Designing a nanobody against RecX

A charged protein surface is a difficult thing to grip. The site considered here is mostly helical, with acidic and basic side chains close together and little exposed hydrocarbon. Such groups are already well solvated, so a binder must repay the cost of displacing their water without pressing like charges together.

The target is the regulatory protein RecX from Cytophagales, possibly a single domain of it, and the binder is a 122-residue nanobody. All structures and binding outcomes here are computed predictions, and none comes from an assay.

Target sequence: MTDLIIKEALIKYSRYCACREVCATDLKKKILMDKKLQVTSSEVEKIIDQLIDEGFINEERFASAFVNDHFRFNKWGKIKIRYQLRSKGIQEDYIQTALNTIPASDYKELLKELALKKWDKLASEDDIHKKRMKCANYLSSRGFESDLIFSELEKL

Starting nanobody: QVQLAESGGGLVQAGGSLRLSCAASGRTDSLYRMGWFRQAPGKERDFVAGIYWDDDSTYYADSVKGRFTITRDNYKNTLYLQMDSLKPEDTAVYYCKGREPRGQPLRRINVWGQGTLVTVSS

Folding the sequences together gives this model.
Amino acid sequence: MTDLIIKEALIKYSRYCACREVCATDLKKKILMDKKLQVTSSEVEKIIDQLIDEGFINEERFASAFVNDHFRFNKWGKIKIRYQLRSKGIQEDYIQTALNTIPASDYKELLKELALKKWDKLASEDDIHKKRMKCANYLSSRGFESDLIFSELEKL
Amino acid sequence: QVQLAESGGGLVQAGGSLRLSCAASGRTDSLYRMGWFRQAPGKERDFVAGIYWDDDSTYYADSVKGRFTITRDNYKNTLYLQMDSLKPEDTAVYYCKGREPRGQPLRRINVWGQGTLVTVSS
């Protein structure tokens, strides 16, 4: 009975993983909430172990995909991306390797683009120091490094 | 800390058999799951078979199911892989892997052996 439930779960969630990159932490939560399977915490660990072993879960691939997506589409800086990957339990060397795939020029260009867009939206702010601080706070909240932020804001 | 040492690799004719061994030493009472992986030349490391240390439940890759058998000896802290009906595509370096449980959000600790070469000639 337990073996049949684990086999059913492996079929279902290997198909789920075939279409997307997932991390173990997020998928454990999803499987635990599956009311049809009603698996125990111990059974979920076995399911996750097998999905990792078969390569359906690959946290190095997950980190790479996560970095690409959140940099390219969500426009996050590296500080925010790193924090999110750490909270998902991704090992540090996978995080660093994934972040290193962002070309330095692309990273600076995104920061410049976001700084200019925010600056233009604050056109009604007459105090230049307040305007810079509002831009810096915005860019910091998106996860960019303060030295890079102020270097870009000095140009405005 | 657990250390793993594989043995039993070699050259064998297609259709033949080999038995791989993986001796575990150190804090073996902390092991959770063990398994065999293989890496063919120019390819990624692939899962072959796994076993849970507490209840001996086993899992196999589809490519080896019915031909390979994973077992263990609790007294010797040794993992075995019996490989029957070997094919040239089974040629690879075979690695033993051990996994210790860690609570979330901690990373799982993986331990690997050095590998043993299996060559299956046609």

Residues are numbered sequentially along each chain, not by an antibody scheme. Mutations are always in the nanobody, whose variable loops are CDR1, CDR2 and CDR3. Each candidate is made from, and compared with, the best design so far, called the baseline. The first baseline is the starting nanobody, which the model cannot place reliably on RecX.

Candidate 1. What happens with Y32→F and R33→G in CDR1, Y52→N in CDR2 and R99→S in CDR3? Without a settled pose, none of the old residues has a known partner. Result: predicted binding is reduced. The placement remains uncertain, so no contacts explain the decline.

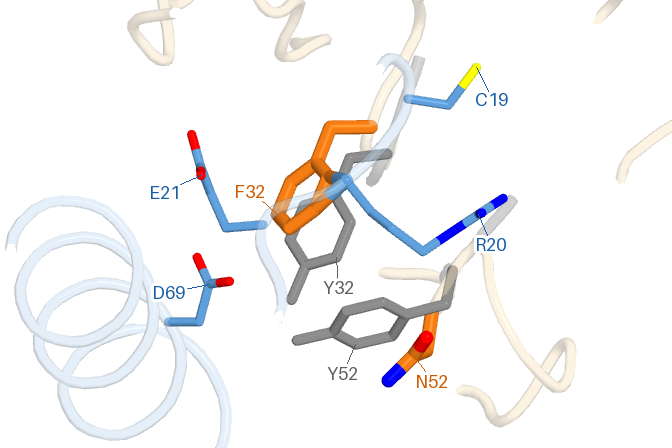
Y32→F and Y52→N near target C19, R20, E21 and D69, with the old binder laid onto the new pose; old side chains are gray, new ones orange and target residues blue. The close-ups each come from a single predicted structure, whose polar contacts are dashed; the discussion ignores those that don't recur across predictions.

Candidate 2. How does the nanobody respond to Y52→G in CDR2 with Q104→H in CDR3? Again, the old residues have no dependable contacts. Result: it is predicted to bind worse. Glycine removes a large aromatic surface, but with no trustworthy pose the cause stays open.

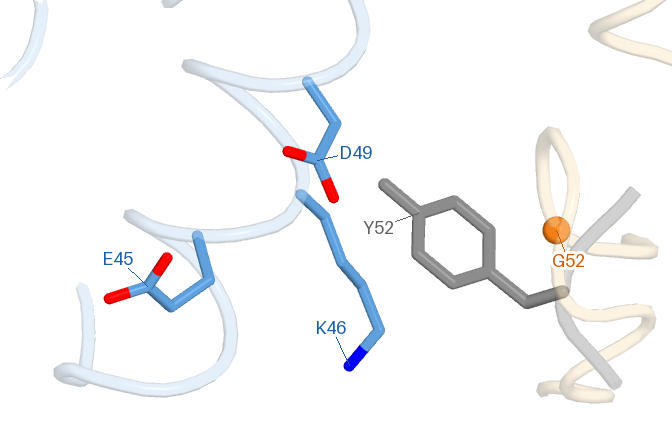
Y52→G with target E45, K46 and D49.

Candidate 3. What do Y52→D and R99→H do together? They add an acid to CDR2 and remove a full positive charge from CDR3, at positions whose partners are still unknown. Result: the pair is expected to hurt. No clear binding mode emerges, and the starting sequence remains the baseline.

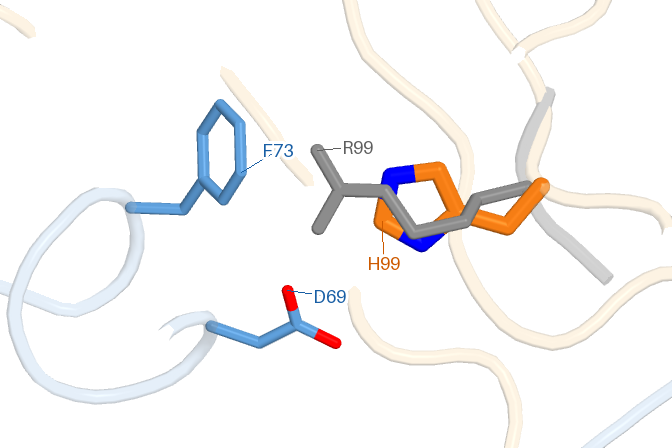
R99→H near target D69 and F73, with the old binder laid onto the new pose.

Candidate 4. What follows from D29→S in CDR1 and P101→S in CDR3? Neither old residue has an established partner. Result: predicted binding is improved, and this becomes the baseline. The nanobody now has a credible pose, against the target helix bearing K46, D49, Q50 and D53. Neither serine touches RecX steadily, so the benefit may be indirect, from removing a negative charge or freeing the CDR3 backbone.

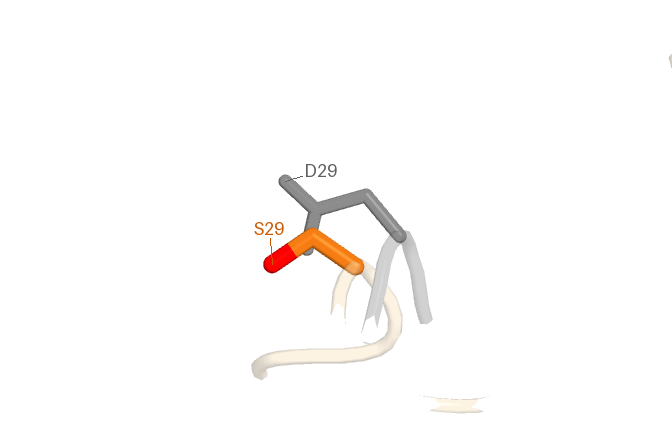
D29→S, with the old binder laid onto the new pose and no target residue close enough to draw.

Candidate 5. What is the effect of Y32→R, Y52→L, Y59→V and R99→T? Binder Y32 and Y52 both pack against and hydrogen-bond to target D49, and Y52 also lies against target K46. In CDR2, Y59 rests on target Q50. Binder R99 forms salt bridges with target D49 and D53, hydrogen-bonds to the D49 backbone and touches I52. Result: predicted binding is sharply reduced, and the pose becomes unreliable. Replacing so many contacting residues at once probably explains this, though no single mutation can be blamed.

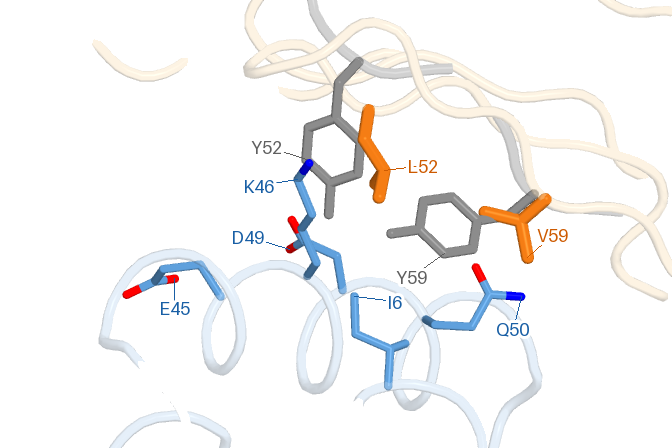
Y52→L and Y59→V laid onto the baseline pose, near target K46, D49 and Q50.

Candidate 6. How does CDR3 take K97→A and Q104→S? Binder K97 makes a salt bridge with target D53, while Q104 has no lasting contact. Result: the mutations are predicted to improve binding, and both enter the baseline. Neither new residue holds the target, but the pose shifts. Binder R33 trades a hydrogen bond to target Q50 for a salt bridge with D49, and binder Y59 gains a hydrogen bond to target D53. Binder F47 leaves target Q50, and binder R99 leaves target I52. The new arrangement may be worth more than the lysine's salt bridge.

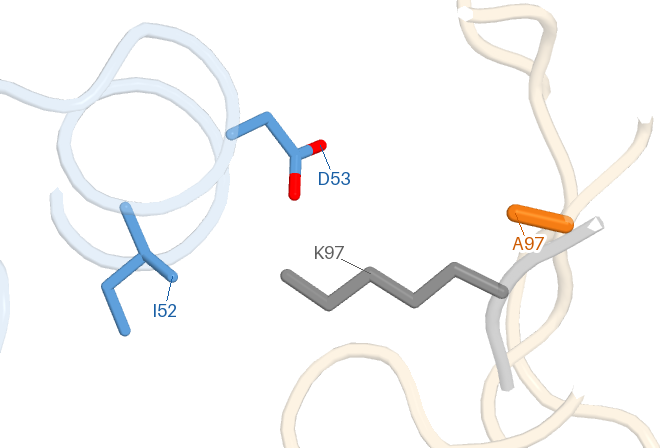
K97→A with target I52 and D53.

Candidate 7. What comes of Y52→L, S57→K, T58→S and Y59→W, all in CDR2? Binder Y52 contacts target K46 and D49, S57 hydrogen-bonds to K46, and Y59 contacts Q50 and D53. T58 has no regular partner. Result: by the model, this candidate is much less likely to bind, and it has no dependable pose. Three hydrogen-bonding hydroxyls at the interface are gone, and the new lysine may be repelled by target K46.

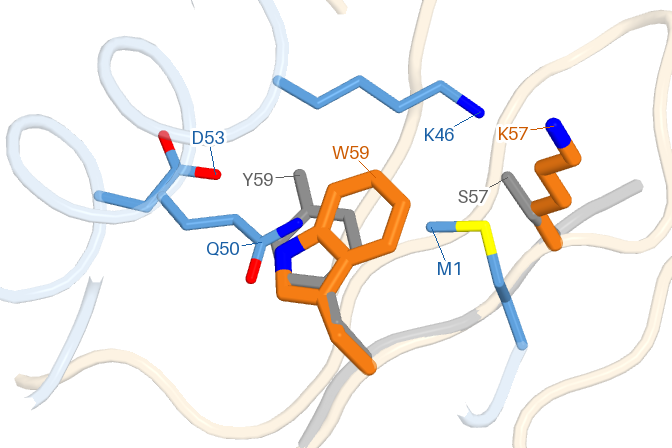
Y59→W and S57→K laid onto the baseline pose, near target K46, Q50 and D53.

Candidate 8. What happens with Y32→L and S57→Q? The binder's tyrosine hydrogen-bonds to target D49, and its serine to target K46. Result: the pair is predicted to impair binding severely, leaving the placement uncertain. Leucine offers nothing to a carboxylate, and glutamine may be too long to reproduce the serine's bond. Either could be responsible.

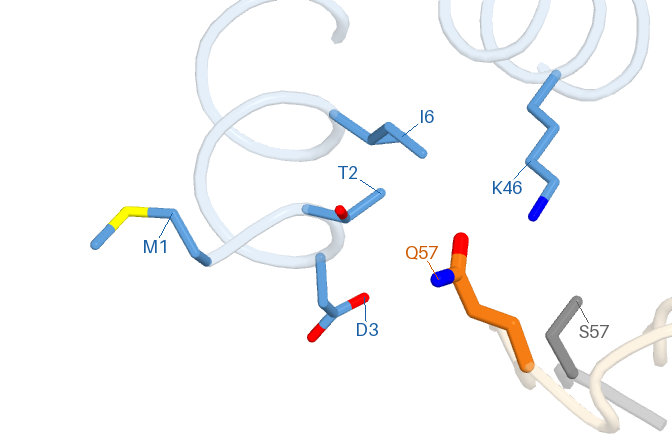
S57→Q with target M1, T2, D3, I6 and K46.

Candidate 9. Where do A97→K, a return to the original residue, and P105→G lead? Neither of the old CDR3 residues touches RecX consistently. Result: predicted binding is reduced. Binder K97 recovers its salt bridge to target D53, and G105 grazes target K28. As the pose shifts, binder R108 pairs with target E45 and D49, and binder R33 returns to target Q50. The R33–D49 and Y59–D53 links gained in candidate 6 disappear, which suggests that they matter more than the added salt bridges, although the glycine may also cost something.

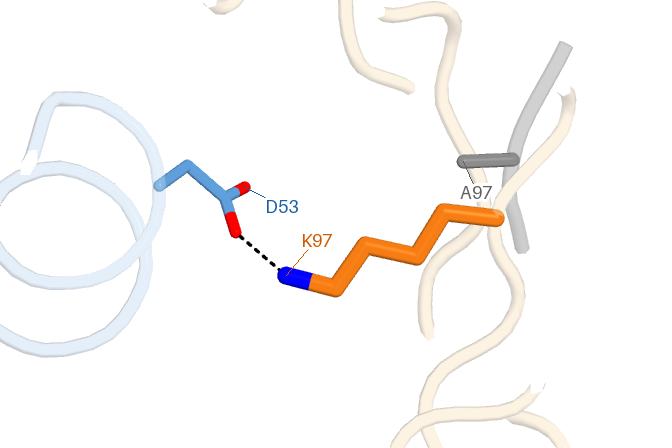
A97→K with target D53.

Candidate 10. How do Y59→T and R108→I compare with the baseline? Binder Y59 packs on target Q50 and hydrogen-bonds to D53, while R108, in CDR3, sits near the like-charged target K28. Result: this candidate is predicted to bind worse. T59 packs against and hydrogen-bonds to target Q50, and I108 only brushes target Q91. The pose moves, and binder R33 gives up its salt bridge to target D49 for a hydrogen bond to Q50. Threonine is probably too short to reach D53, and relief from repulsion does not appear to compensate.

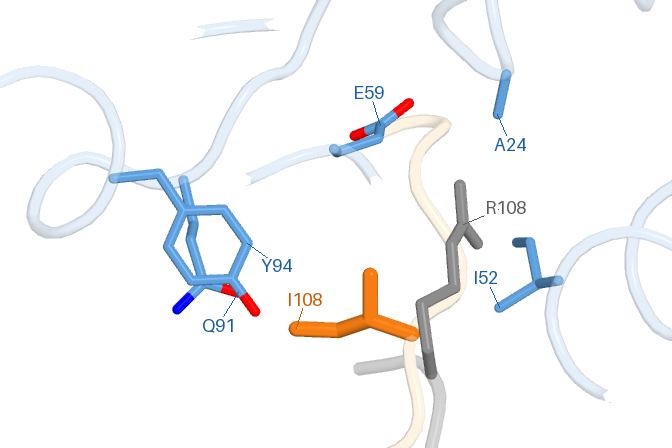
R108→I with target A24, I52, E59, Q91 and Y94.

Candidate 11. What do Y52→Q and Y59→L do to CDR2? Between them, the two tyrosines cover target K46, D49, Q50 and D53. Result: they are expected to hurt badly, and the model no longer settles on a pose. Glutamine keeps polarity and leucine keeps a nonpolar surface, but these positions may need tyrosine's combination of a flat ring and a distant hydroxyl.

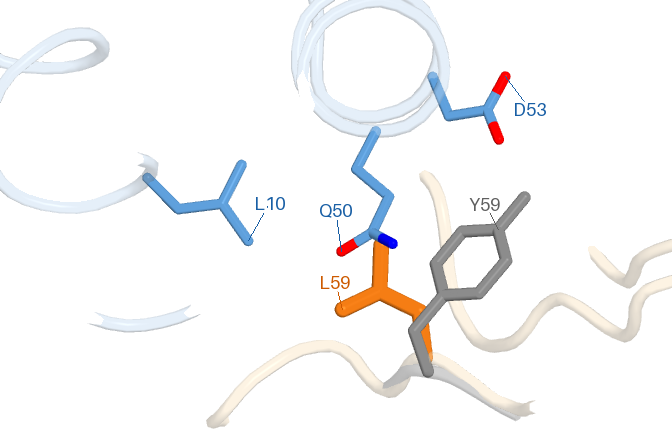
Y59→L laid onto the baseline pose, near target L10, Q50 and D53.

Candidate 12. What if Y59→T is paired with R108→E? Binder Y59 spans target Q50 and D53, and R108 lies near target K28. Result: by the model, the nanobody is less likely to bind. E108 packs against and hydrogen-bonds to the target's Y94, with no salt bridge to K28. T59 bonds to target Q50, and the R33–D49 salt bridge is lost again. The resemblance to candidate 10 points toward the shared threonine, though both candidates also lose R108.

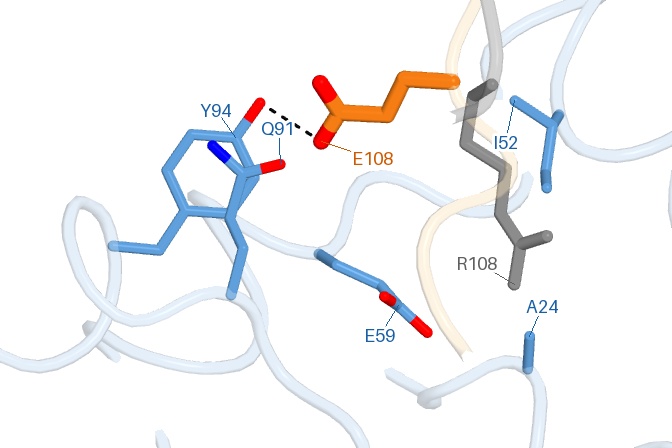
R108→E with target A24, I52, E59, Q91 and Y94.

Candidate 13. What is the outcome of Y59→P with L106→H? Binder Y59 contacts target Q50 and D53, and L106, in CDR3, packs against target Q91. Result: predicted binding is greatly reduced, with no reliable pose. Proline cannot supply the tyrosine's hydrogen bond and may distort the backbone, while the more polar histidine may pack less well than leucine.

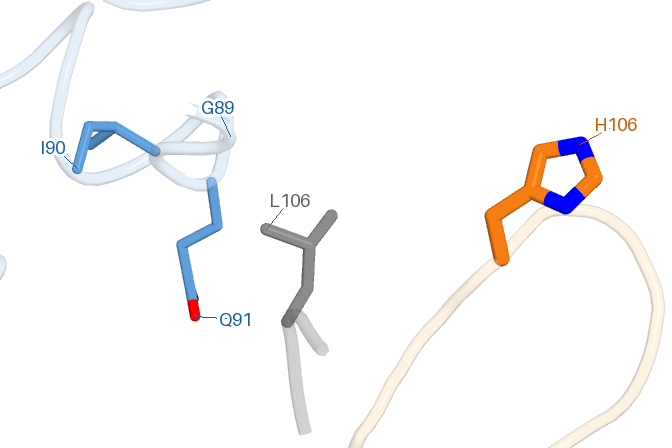
L106→H laid onto the baseline pose, near target G89, I90 and Q91.

Candidate 14. What follows from Y32→R, D56→G, R99→Q and I109→E, spread over all three loops? Binder Y32 hydrogen-bonds to target D49, and I109 just reaches target D53. D56 and, in this baseline, R99 have no steady partners. Result: the set is predicted to improve binding and becomes the baseline. R32 forms a salt bridge with target D49, Q99 lightly touches that acid, and G56 makes no lasting contact. The new charge pair is a plausible source of the gain, and E109 near the like-charged target D53 a possible cost, but neither is isolated. Y32→R also appears in candidate 5, where both CDR2 tyrosines are replaced, so context seems to matter.

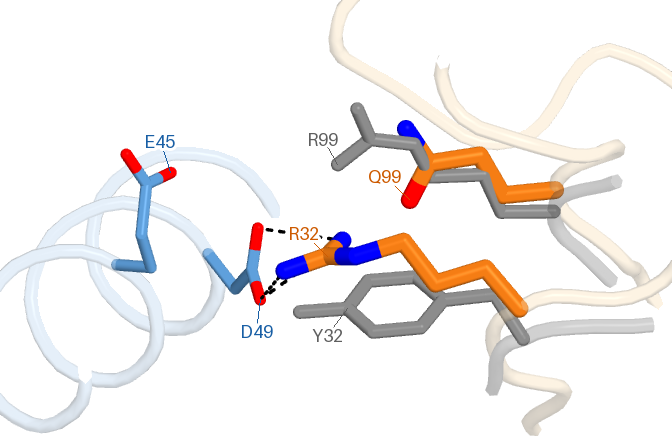
Y32→R and R99→Q with target E45 and D49.

Candidate 15. What happens when the CDR3 prolines are rearranged by S101→P and P105→G? Neither old residue holds on to RecX. Result: the pair is expected to hurt. The new residues make no steady contacts either, but the pose shifts. Binder L106 leaves target Q91, and binder E109 moves away from target D53. A change in loop shape may cost more than the eased repulsion returns.

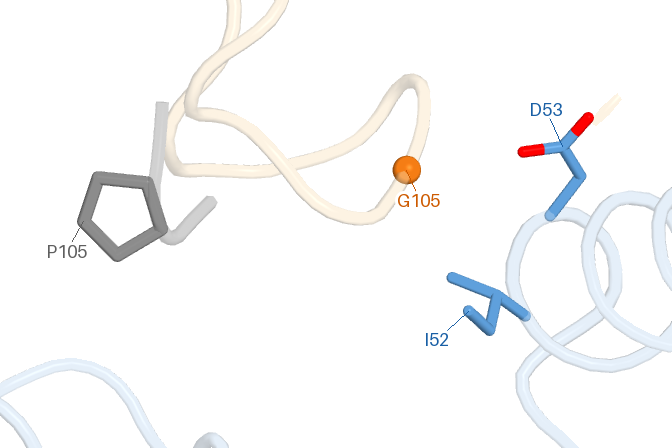
P105→G near target I52 and D53, with the old binder laid onto the new pose.

Candidate 16. How do Y52→D and Y59→S fare? Binder Y52 packs on target K46 and D49 and hydrogen-bonds to the latter, while Y59 packs on Q50 and hydrogen-bonds to D53. Result: this candidate is predicted to bind far worse and cannot be placed reliably. Both rings are lost, and the aspartate may be repelled by target D49.

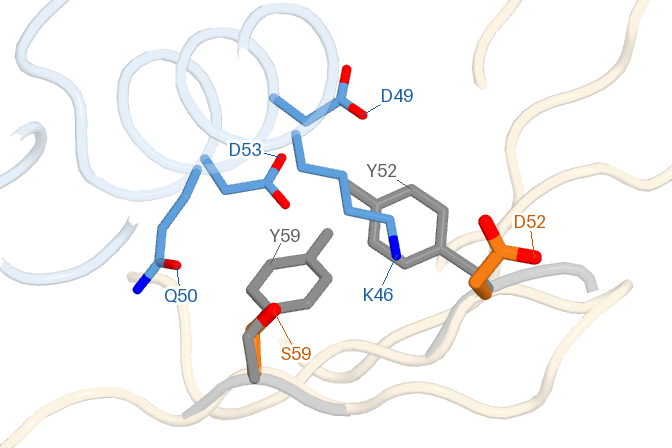
Y52→D and Y59→S laid onto the baseline pose, near target K46, D49, Q50 and D53.

The best design overall is candidate 14, which carries D29→S, Y32→R, D56→G, K97→A, R99→Q, P101→S, Q104→S and I109→E. It is predicted to bind far better than the starting nanobody, although confidence in its interface is only moderate.

Its sequence: QVQLAESGGGLVQAGGSLRLSCAASGRTSSLRRMGWFRQAPGKERDFVAGIYWDDGSTYYADSVKGRFTITRDNYKNTLYLQMDSLKPEDTAVYYCAGQESRGSPLRRENVWGQGTLVTVSS

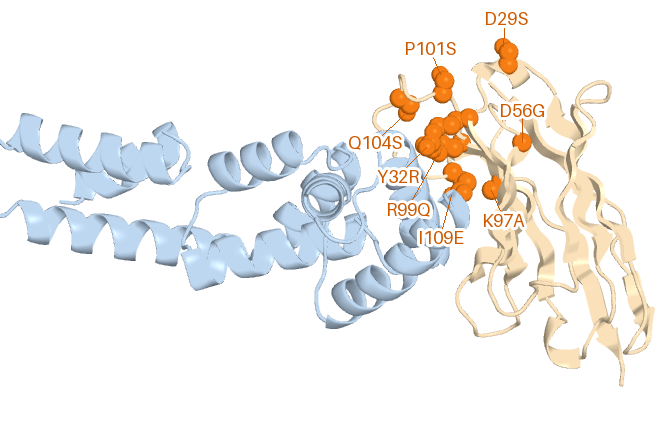
The whole final complex, with the target pale blue, the binder pale orange and side chains that differ from the start as orange spheres.

What does this target want? The predictions favor positive charge against its helical acids. Binder R32 and R33 both pair with target D49, and R33 also pairs with D53. Target K46 takes an acid and a small hydroxyl group, supplied by binder D55 and S57.

The predictions also favor tyrosine at binder positions 52 and 59, packing along target K46, D49 and Q50 and hydrogen-bonding to D49 and D53. Every candidate replacing either tyrosine is predicted to bind worse, though always with other mutations present. Further packing comes from the nanobody's framework F37 and F47 around target D53 and E54, from its R107 and R108 on target I52, and from its L106 on target Q91.

Changes to avoid, by the model, include a leucine at binder position 32 combined with a longer residue at 57, and restoring K97 or P101 together with glycine at 105. Extra salt bridges appear not to help when they displace a better arrangement. Two like-charge pairs remain, binder R107 near target K28 and binder E109 near target D53, and no candidate tests either on its own.